The target was a pentatricopeptide repeat-containing protein from Pentapetalae, and the stretch used may be a single domain of it. Proteins of this family are best known for binding RNA. The binder was a minibinder of 82 residues.

Target sequence: MVYVVSLNYMRLSGCQLAKWMLGKGQGTTMGTYDTLLLAFDVDKRVDEAESLWNMILHTHTRSISKRLFSRMISLYDHHNMPEKMIEVFADMEELGVRPDEDTVRRIASAFKKLRQEEKQKLVLRRYMSKWKFVHFQDERVRMRRYLSEDEDSIN

Starting binder sequence: MSSLEAYAERRERARRKAARELRRLYREYDRQQREIQQKLRKAPDSDLEEIERLYQEALQVSRDFSEKRRRIKKRLREALDQ

Co-folded model of the target and the binder:
Amino acid sequence: MVYVVSLNYMRLSGCQLAKWMLGKGQGTTMGTYDTLLLAFDVDKRVDEAESLWNMILHTHTRSISKRLFSRMISLYDHHNMPEKMIEVFADMEELGVRPDEDTVRRIASAFKKLRQEEKQKLVLRRYMSKWKFVHFQDERVRMRRYLSEDEDSIN
Amino acid sequence: MSSLEAYAERRERARRKAARELRRLYREYDRQQREIQQKLRKAPDSDLEEIERLYQEALQVSRDFSEKRRRIKKRLREALDQ
């Protein structure tokens, strides 16, 4: 029986995990970070996920993948933290990382929960403007979606 | 009262202020985490109580960092939305 280090992160004692995380997770890939964030999400260890995320932001700022941004936004969404979702999304935009459709939908919902419907409309317009053309013609194959540009030009 | 130059200057001033605040915040965060890392490296692996205490301290440092960072970025966004 062999334990894989990435599979055992959830089961490590707090002490061993603390030493690894505070030591910057030496030799760790973006895939390992994604697995750890998911583990913390499932175990409802949001503070620990946030601590890991802050370390990633500090250590790897310009190399954070779209997958990790999406993971963190979905984590905050699962735990009903819309303000934090929007802050992660703002960082994503500042770094020029284009969100996928699922992330845009979660962010639009977060703005609605915060009663910021103007910002909800703006994010949908910015990232979903081409969805209508692609979505209706090839829902299972197309990777790009948008709202109709005609909706943005109502009058 | 809205000249394009005055508008641009107000926005640039807000950006510079936020940048300075964030740099100070990141330096403080890095210092605090390095201090905790130093103590953790000195703690014997068998001293589970000390290691747990240091872990909880690191989580608190991270929570404080996140809240302060959020406030700085929120103030900047509000200033840019004027």
């Amino acid at each position: 029986m062999v334990y894989v280090v990435s599979l055992n992160y959830m089961r490590l004692s707090g002490c061993q995990l603390a030493k690894w995380m505070l030591g910057k997770g030496q030799g760790t890939t973006m895939g390992t970070y994604d697995t750890l964030l998911l583990a913390f999400d499932v175990d409802k260890r949001v503070d620990e996920a946030e601590s890991l995320w802050n370390m990633i932001l500090h250590t790897h700022t310009r190399s954070i993948s779209k997958r990790l941004f999406s993971r963190m936004i979905s984590l905050y969404d699962h735990h009903n933290m819309p303000e934090k979702m929007i802050e992660v999304f703002a960082d994503m935009e500042e770094l020029g990382v284009r969100p996928d459709e699922d992330t845009v939908r979660r962010i639009a919902s977060a703005f609605k929960k915060l009663r910021q419907e103007e910002k909800q409309k703006l994010v949908l317009r910015r990232y979903m403007s081409k969805w209508k053309f692609v979505h209706f013609q090839d829902e299972r194959v197309r990777m790009r979606r948008y709202l109709s540009e005609d909706e943005d030009s109502i009058n | 009262m809205s000249s394009l130059e005055a508008y641009a200057e107000r926005r640039e001033r807000a950006r510079r202020k936020a940048a300075r605040e964030l740099r100070r915040l990141y330096r403080e965060y890095d210092r605090q985490q390095r201090e905790i890392q130093q103590k953790l490296r000195k703690a014997p692996d068998s001293d589970l109580e000390e290691i747990e205490r240091l872990y909880q301290e690191a989580l608190q440092v991270s929570r404080d960092f996140s809240e302060k960072r959020r406030r700085i970025k929120k103030r900047l966004r509000e200033a840019l939305d004027q």

Two helices of the starting binder lay against helices of the target. On binder helix 1, Y29 and D30 met the target's H58, and Q37 packed against L22. In the loop between the helices, D45 formed a salt bridge with K19. Binder helix 2 carried most of the interface: I51 sat on C15, Y55 and L59 on E48, S62, F65 and S66 around N54, and R63 opposite D47. Further along, R69, R70 and K73 faced a strongly acidic stretch of the target that includes E87, D91 and E94. Every structure here, and the direction of every change in binding, was computed and never checked by measurement. Each step below was compared with the parent sequence, meaning the best design up to that point.

The first step was Y55L, in the middle of binder helix 2. Y55 packed against the target's E48 and hydrogen-bonded to it. With Y55L, the binder likely ranks far below the parent sequence, which therefore stayed as it was. No dependable placement of the variant on the target was found. Leucine is greasy but cannot hydrogen-bond, so losing the polar half of the E48 contact is a plausible reason.

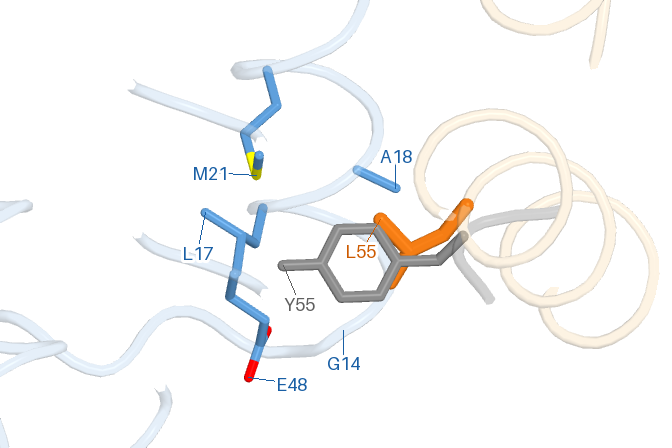
Close-up of Y55L, with the old side chain in gray, the new one in orange and the target's G14, L17, A18, M21 and E48 in blue. Only one of the repeated predictions is pictured each time, with dashes for its possible hydrogen bonds; the discussion ignores those that don't recur across predictions.

The next step, I51D, changed a residue near the start of helix 2 that packed on the target's C15. The I51D variant should bind the target about as well as the parent sequence, and it was not carried forward. D51 had no lasting contact with the target, and the predicted pose shifted. The packing on C15 may have contributed little, though the shift makes a residue-by-residue comparison uncertain.

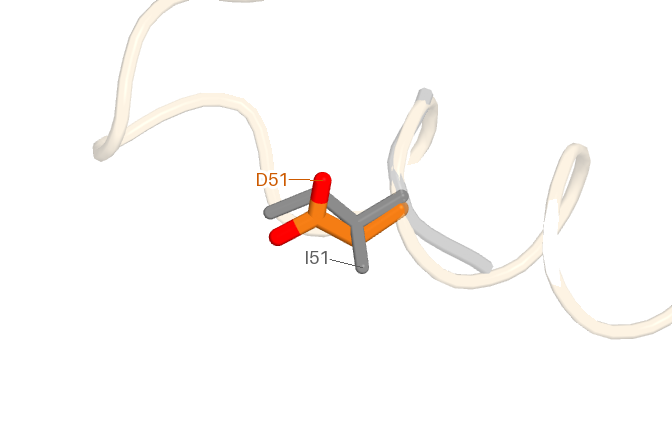
Close-up of I51D, with the old binder laid onto the new pose and no target residue near enough to be drawn.

I36L/S62Q/K73H came next. I36 had no steady contact with the target, S62 packed on S51 and hydrogen-bonded to N54 through both side chain and backbone, and K73 formed salt bridges with D91 and E94. Our calculations indicated that the triple mutation strongly disfavored complex formation with the target, so the parent sequence was kept. The variant had no reliable pose. Histidine usually carries less positive charge than lysine, which would suit the acidic partners of K73 less well, but the three mutations cannot be separated.

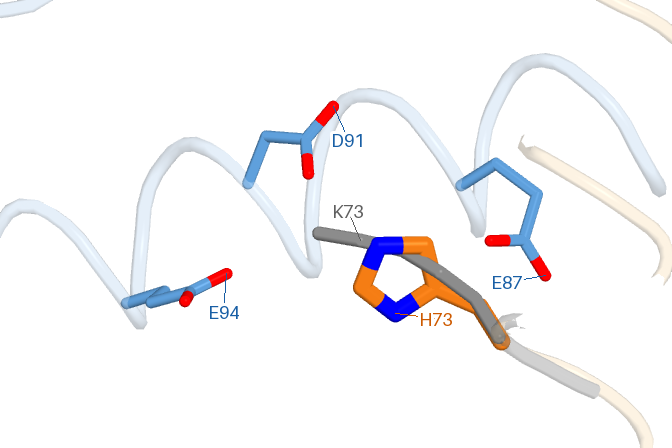
Close-up of K73H, with the variant laid onto the earlier design's pose and the target's E87, D91 and E94 shown.

L48F/L59T/S62Q stayed within helix 2. L48 made no steady contact, L59 packed on the target's E48, and S62 held its place beside S51 and N54. With L48F/L59T/S62Q, the binder likely ranks far below the parent sequence, which remained in use. Again no trustworthy pose was found. Threonine is smaller and more polar than leucine and may have covered E48 less well, but either of the other mutations could be responsible.

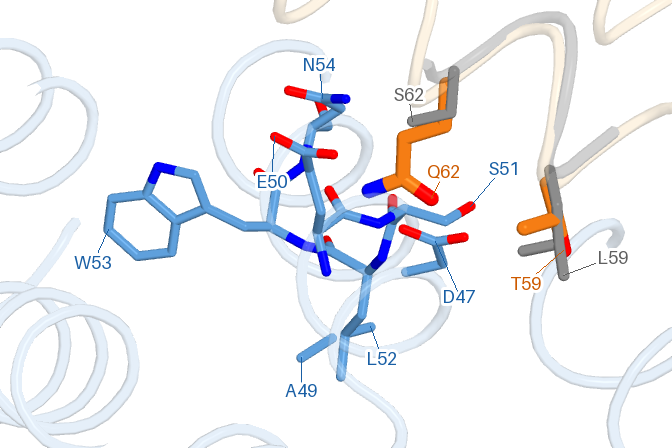
Close-up of S62Q and L59T, with the variant laid onto the earlier design's pose and the target's D47, A49, E50, S51, L52, W53 and N54 shown.

Y29S/Q37V/I51Y touched both helices. Y29 packed on the target's H58, Q37 on L22 and I51 on C15. The Y29S/Q37V/I51Y variant should bind the target far less tightly than the parent sequence, which was retained. The prediction did not settle on a pose. Replacing Y29 with serine removed an aromatic ring from beside H58, a likely loss, though its share of the damage is unknown.

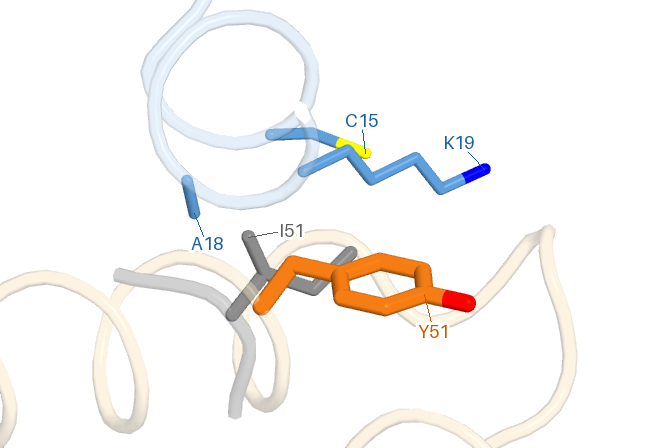
Close-up of I51Y with the target's C15, A18 and K19.

Q33T/I51H/K73S followed. Q33 had no steady contact, I51 packed on C15, and K73 bridged to D91 and E94. Our calculations indicated that this combination strongly disfavored complex formation with the target, and the parent sequence did not change. No pose could be relied on. Serine has no charge with which to answer the two acids, so the loss at position 73 may have hurt, but nothing here isolates it.

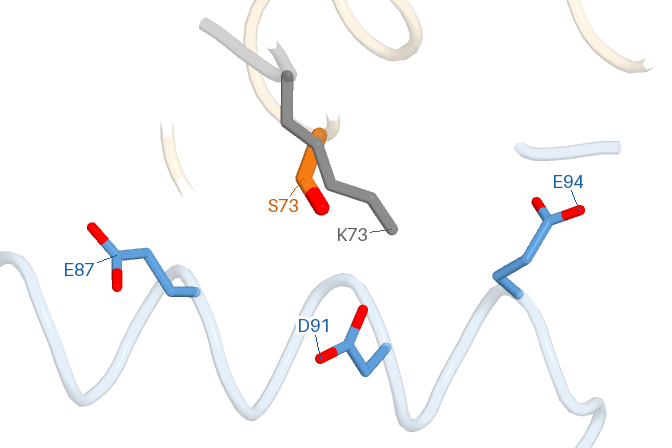
Close-up of K73S with the target's E87, D91 and E94.

The next step was L40V/S62N/R63M. L40 sat lightly against the target's A18 and L22, S62 contacted S51 and N54, and R63 formed a salt bridge with D47. With L40V/S62N/R63M, the binder likely ranks below the parent sequence, which was kept. V40 packed on K19 and L22, and N62 kept the contacts with N54 and S51 while adding a hydrogen bond to S51. M63 had only a faint contact with D47. The lost salt bridge is the clearest deficit, since methionine has no charge, but the mutations were tested together.

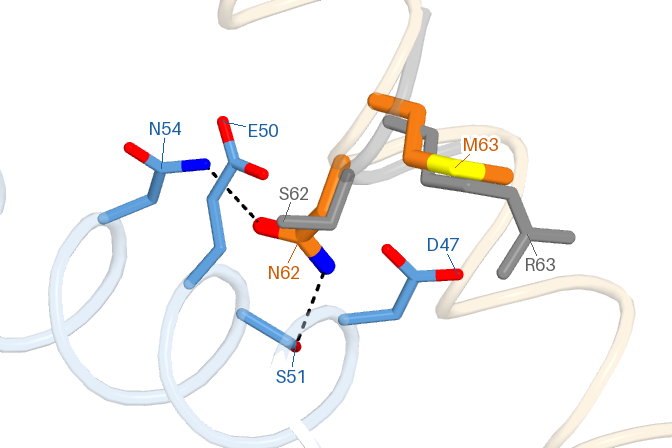
Close-up of S62N and R63M with the target's D47, E50, S51 and N54.

Y29W/L59K/D81E changed the H58 contact of Y29 and the E48 contact of L59, along with D81, which had no steady contact near the binder's end. The Y29W/L59K/D81E variant should bind the target far less tightly than the parent sequence, which was left unaltered. No firm pose came out of the prediction. A lysine near the target's E48 looks favorable on charge alone, so the contacts do not explain this result.

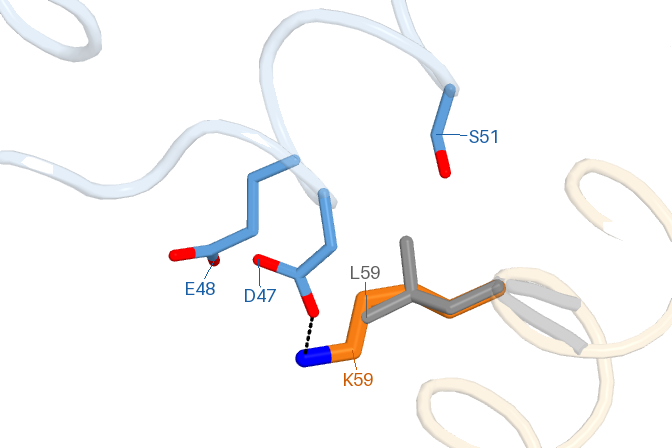
Close-up of L59K with the target's D47, E48 and S51.

I51K placed a positive charge where I51 had packed on C15. Our calculations indicated that I51K was roughly neutral toward complex formation with the target, and the mutation was not adopted. K51 kept only a slight contact with C15. As with I51D, the simplest inference is that the isoleucine's packing added little to predicted binding.

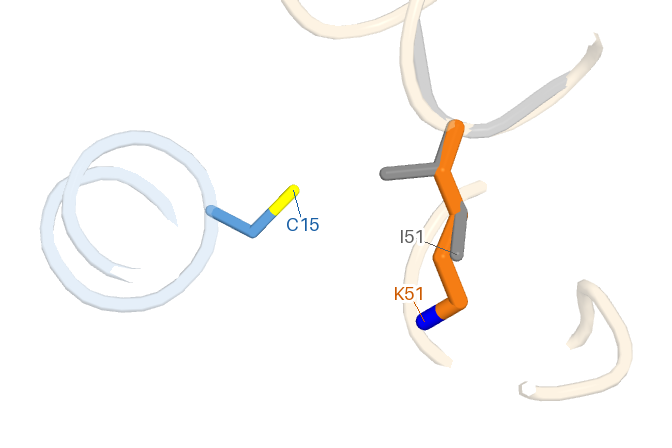
Close-up of I51K, with the old binder laid onto the new pose and the target's C15 shown.

Y55S/A58M/R69K altered three positions on helix 2: Y55 with its packing and hydrogen bond on E48, A58 lying lightly against S51, and R69 in a salt bridge with D91. With Y55S/A58M/R69K, the binder likely ranks far below the parent sequence, which stayed in place. The pose shifted. S55 made only slight contact with G14 and C15, M58 still just grazed S51, and K69 kept its bridge to D91. Y29 now packed on N54, while R70 no longer packed on E87. Serine is too small to replace tyrosine's ring, a probable part of the loss.

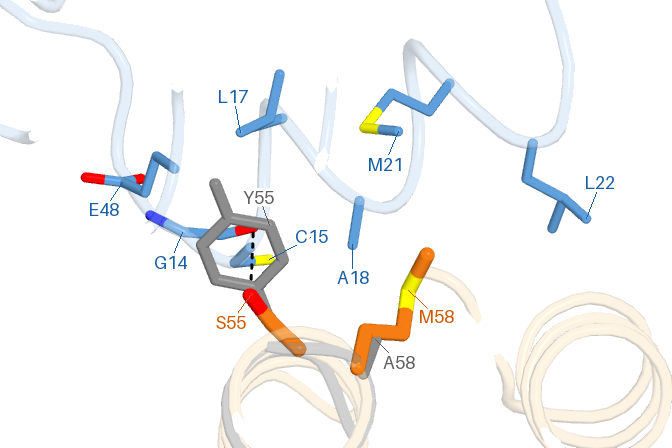
Close-up of Y55S and A58M with the target's G14, C15, L17, A18, M21, L22 and E48.

R70E reversed the charge of a residue that packed on the target's E87 but also lay near the like-charged K84. The R70E variant should bind the target far less tightly than the parent sequence, so R70 was kept. E70 still packed on E87, now with two negative charges close together, and Y29 gained a hydrogen bond to the backbone of M55. Repulsion between the acids is the likely cause.

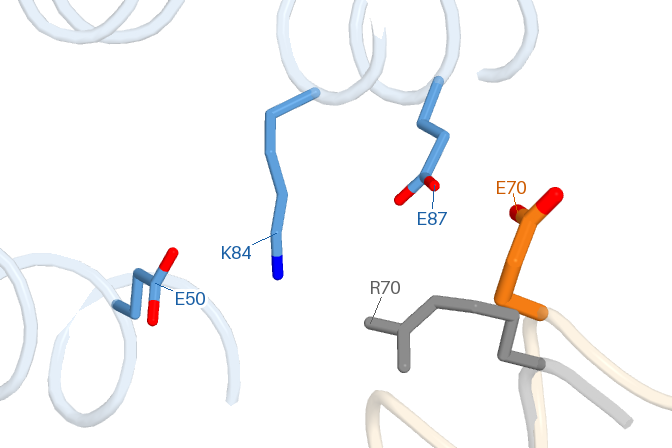
Close-up of R70E with the target's E50, K84 and E87.

S3T/A43T/K73R combined two residues without steady target contacts, S3 and A43, with K73 and its salt bridges to D91 and E94. Our calculations indicated that S3T/A43T/K73R favored complex formation with the target, and the triple mutant became the new parent sequence. R73 bridged to E87 as well as D91 and E94, and R77 gained a salt bridge with E87. T3 and T43 still made no steady contact. Keeping a positive charge among these acids fits the gain, although K73R was not tested alone.

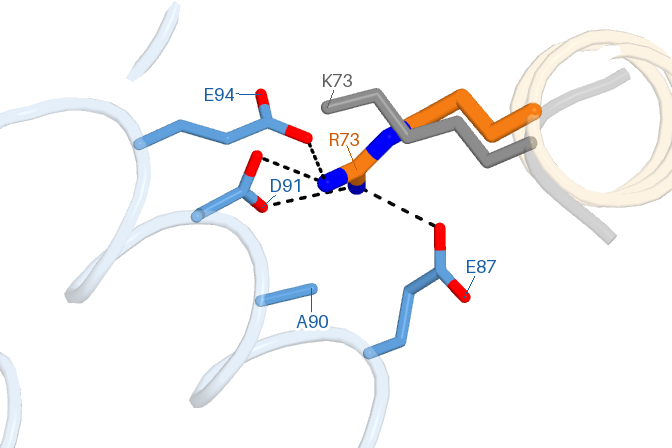
Close-up of K73R with the target's E87, A90, D91 and E94.

R70F returned to position 70, where the arginine packed on E87. With R70F, the binder likely ranks above the parent sequence, and F70 was carried forward. It packed on both E83 and E87, and I51 now also packed on K19. An uncharged aromatic ring probably gained from broader packing without placing a negative charge beside E87, as R70E had done.

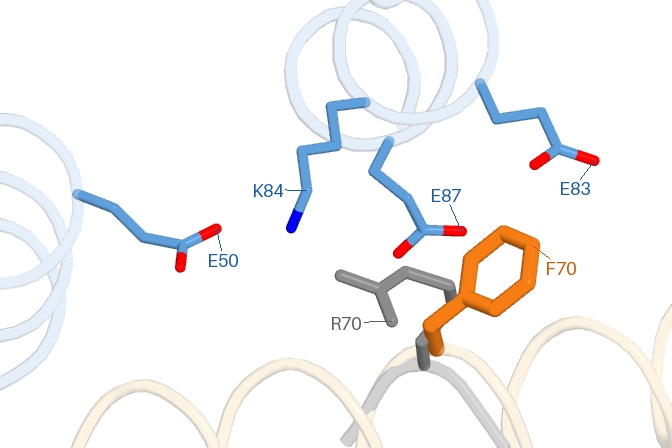
Close-up of R70F with the target's E50, E83, K84 and E87.

S66H replaced a small residue on helix 2 that hydrogen-bonded to the target's N54. The S66H variant should bind the target far less tightly than the parent sequence, which kept its serine. H66 retained the hydrogen bond to N54 and added one to Y76, so the contacts do not account for the drop. The larger side chain may fit poorly there, but that is a guess.

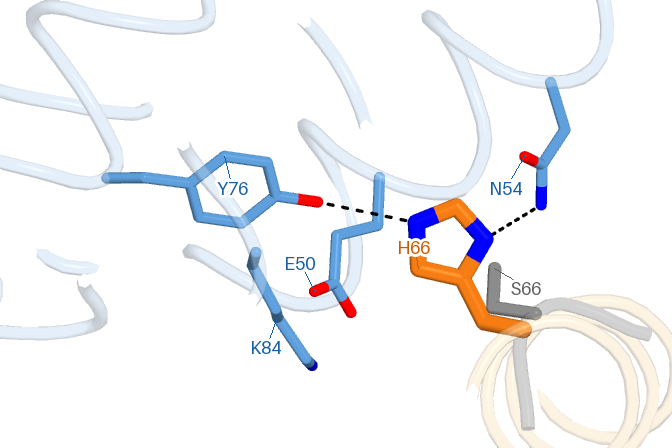
Close-up of S66H with the target's E50, N54, Y76 and K84.

F65E replaced the phenylalanine that packed on N54. Our calculations indicated that F65E strongly disfavored complex formation with the target, and F65 was kept. The variant had no pose that could be trusted. Glutamate swaps a hydrophobic ring for a charge, which probably cost the packing at this point.

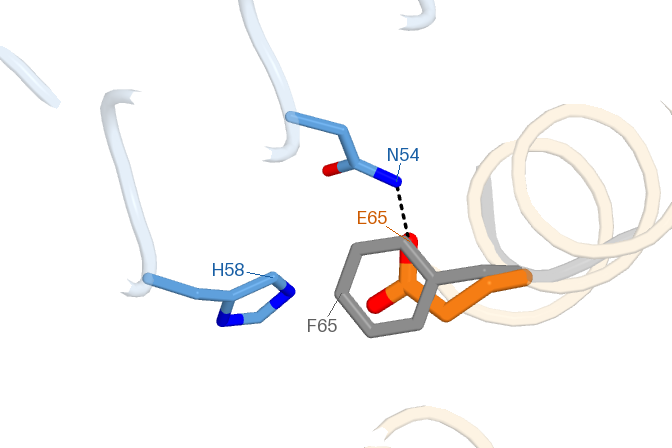
Close-up of F65E with the target's N54 and H58.

D30G removed a side chain on helix 1 that packed on H58 and hydrogen-bonded to it. With D30G, the binder likely ranks alongside the parent sequence, which was not changed. G30 only brushed H58. Y29 and R73 gained hydrogen bonds to the backbones of M55 and E87, while R77 came near the like-charged K119. The new hydrogen bonds may have offset the lost one.

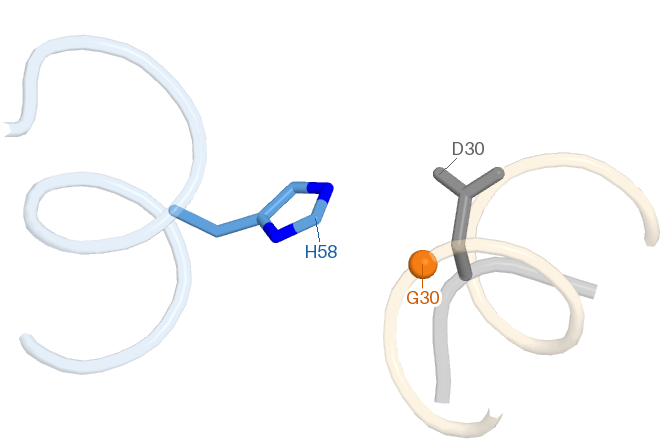
Close-up of D30G with the target's H58.

L4R/R16E/R77W joined two helix 1 residues without steady contacts, L4 and R16, to R77, which formed a salt bridge with E87. The L4R/R16E/R77W variant should bind the target more tightly than the parent sequence, and all three mutations were carried forward. W77 packed on I86 and E87. R69 exchanged its bridge to D91 for one to E87 and a hydrogen bond to N54, and R73 also packed on E87. R4 and E16 had no steady contact. The broad ring of W77 on I86 is a plausible source of the gain, but R77W was not isolated.

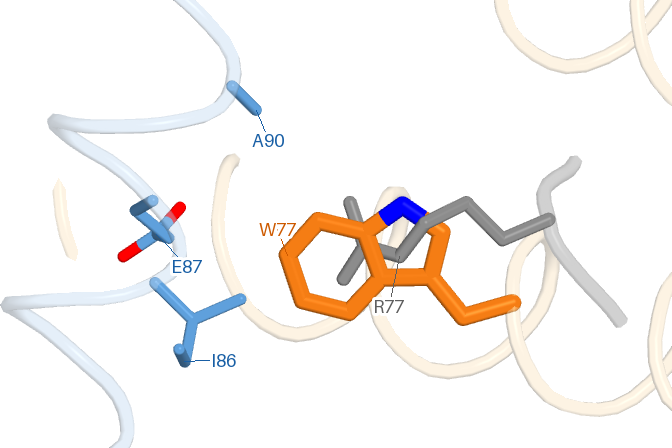
Close-up of R77W with the target's I86, E87 and A90.

This last variant was the best design overall. It was predicted to bind far better than the starting binder, with a confident interface, and it carried S3T, L4R, R16E, A43T, R70F, K73R and R77W.

Final binder sequence: MSTREAYAERRERAREKAARELRRLYREYDRQQREIQQKLRKTPDSDLEEIERLYQEALQVSRDFSEKRFRIRKRLWEALDQ

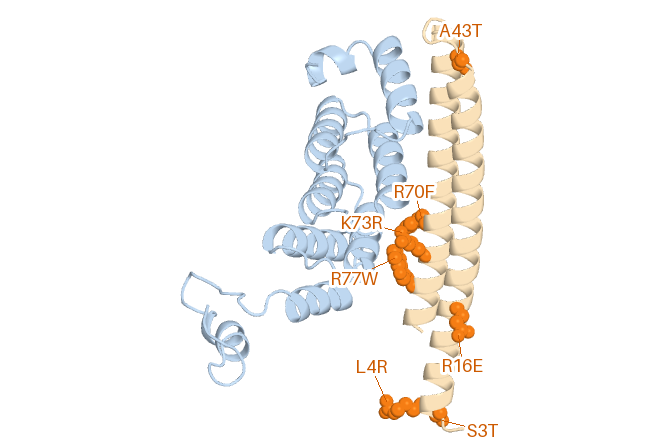
The whole final complex, with the target in pale blue, the binder in pale orange and the side chains that differ from the start as orange spheres.

The predictions favor a binder whose second helix carries the interface. Position 55 wants tyrosine, which can both pack on and hydrogen-bond to the target's E48: leucine alone was predicted to be far worse, and serine failed as part of a group. Position 65 wants a hydrophobic aromatic beside N54, not an acid. Position 66 wants the small, polar serine, as histidine scored poorly despite keeping its hydrogen bond.

Near the target's E83, E87, D91 and E94, the binder should avoid negative charge. Position 70 favored phenylalanine over arginine and strongly disfavored glutamate. Arginine at 73 and tryptophan at 77 both came with predicted gains, but only in groups, so their individual worth remains open. Histidine and serine at 73 appeared only in groups that failed.

Evidence elsewhere is thinner. Keeping S62 by S51 and N54, R63 opposite D47, L59 on E48 and Y29 by H58 is the cautious choice, since changes there occurred only in combinations predicted to be worse. Positions 51 and 30 look more forgiving: aspartate or lysine at 51, and glycine at 30, left predicted binding about the same.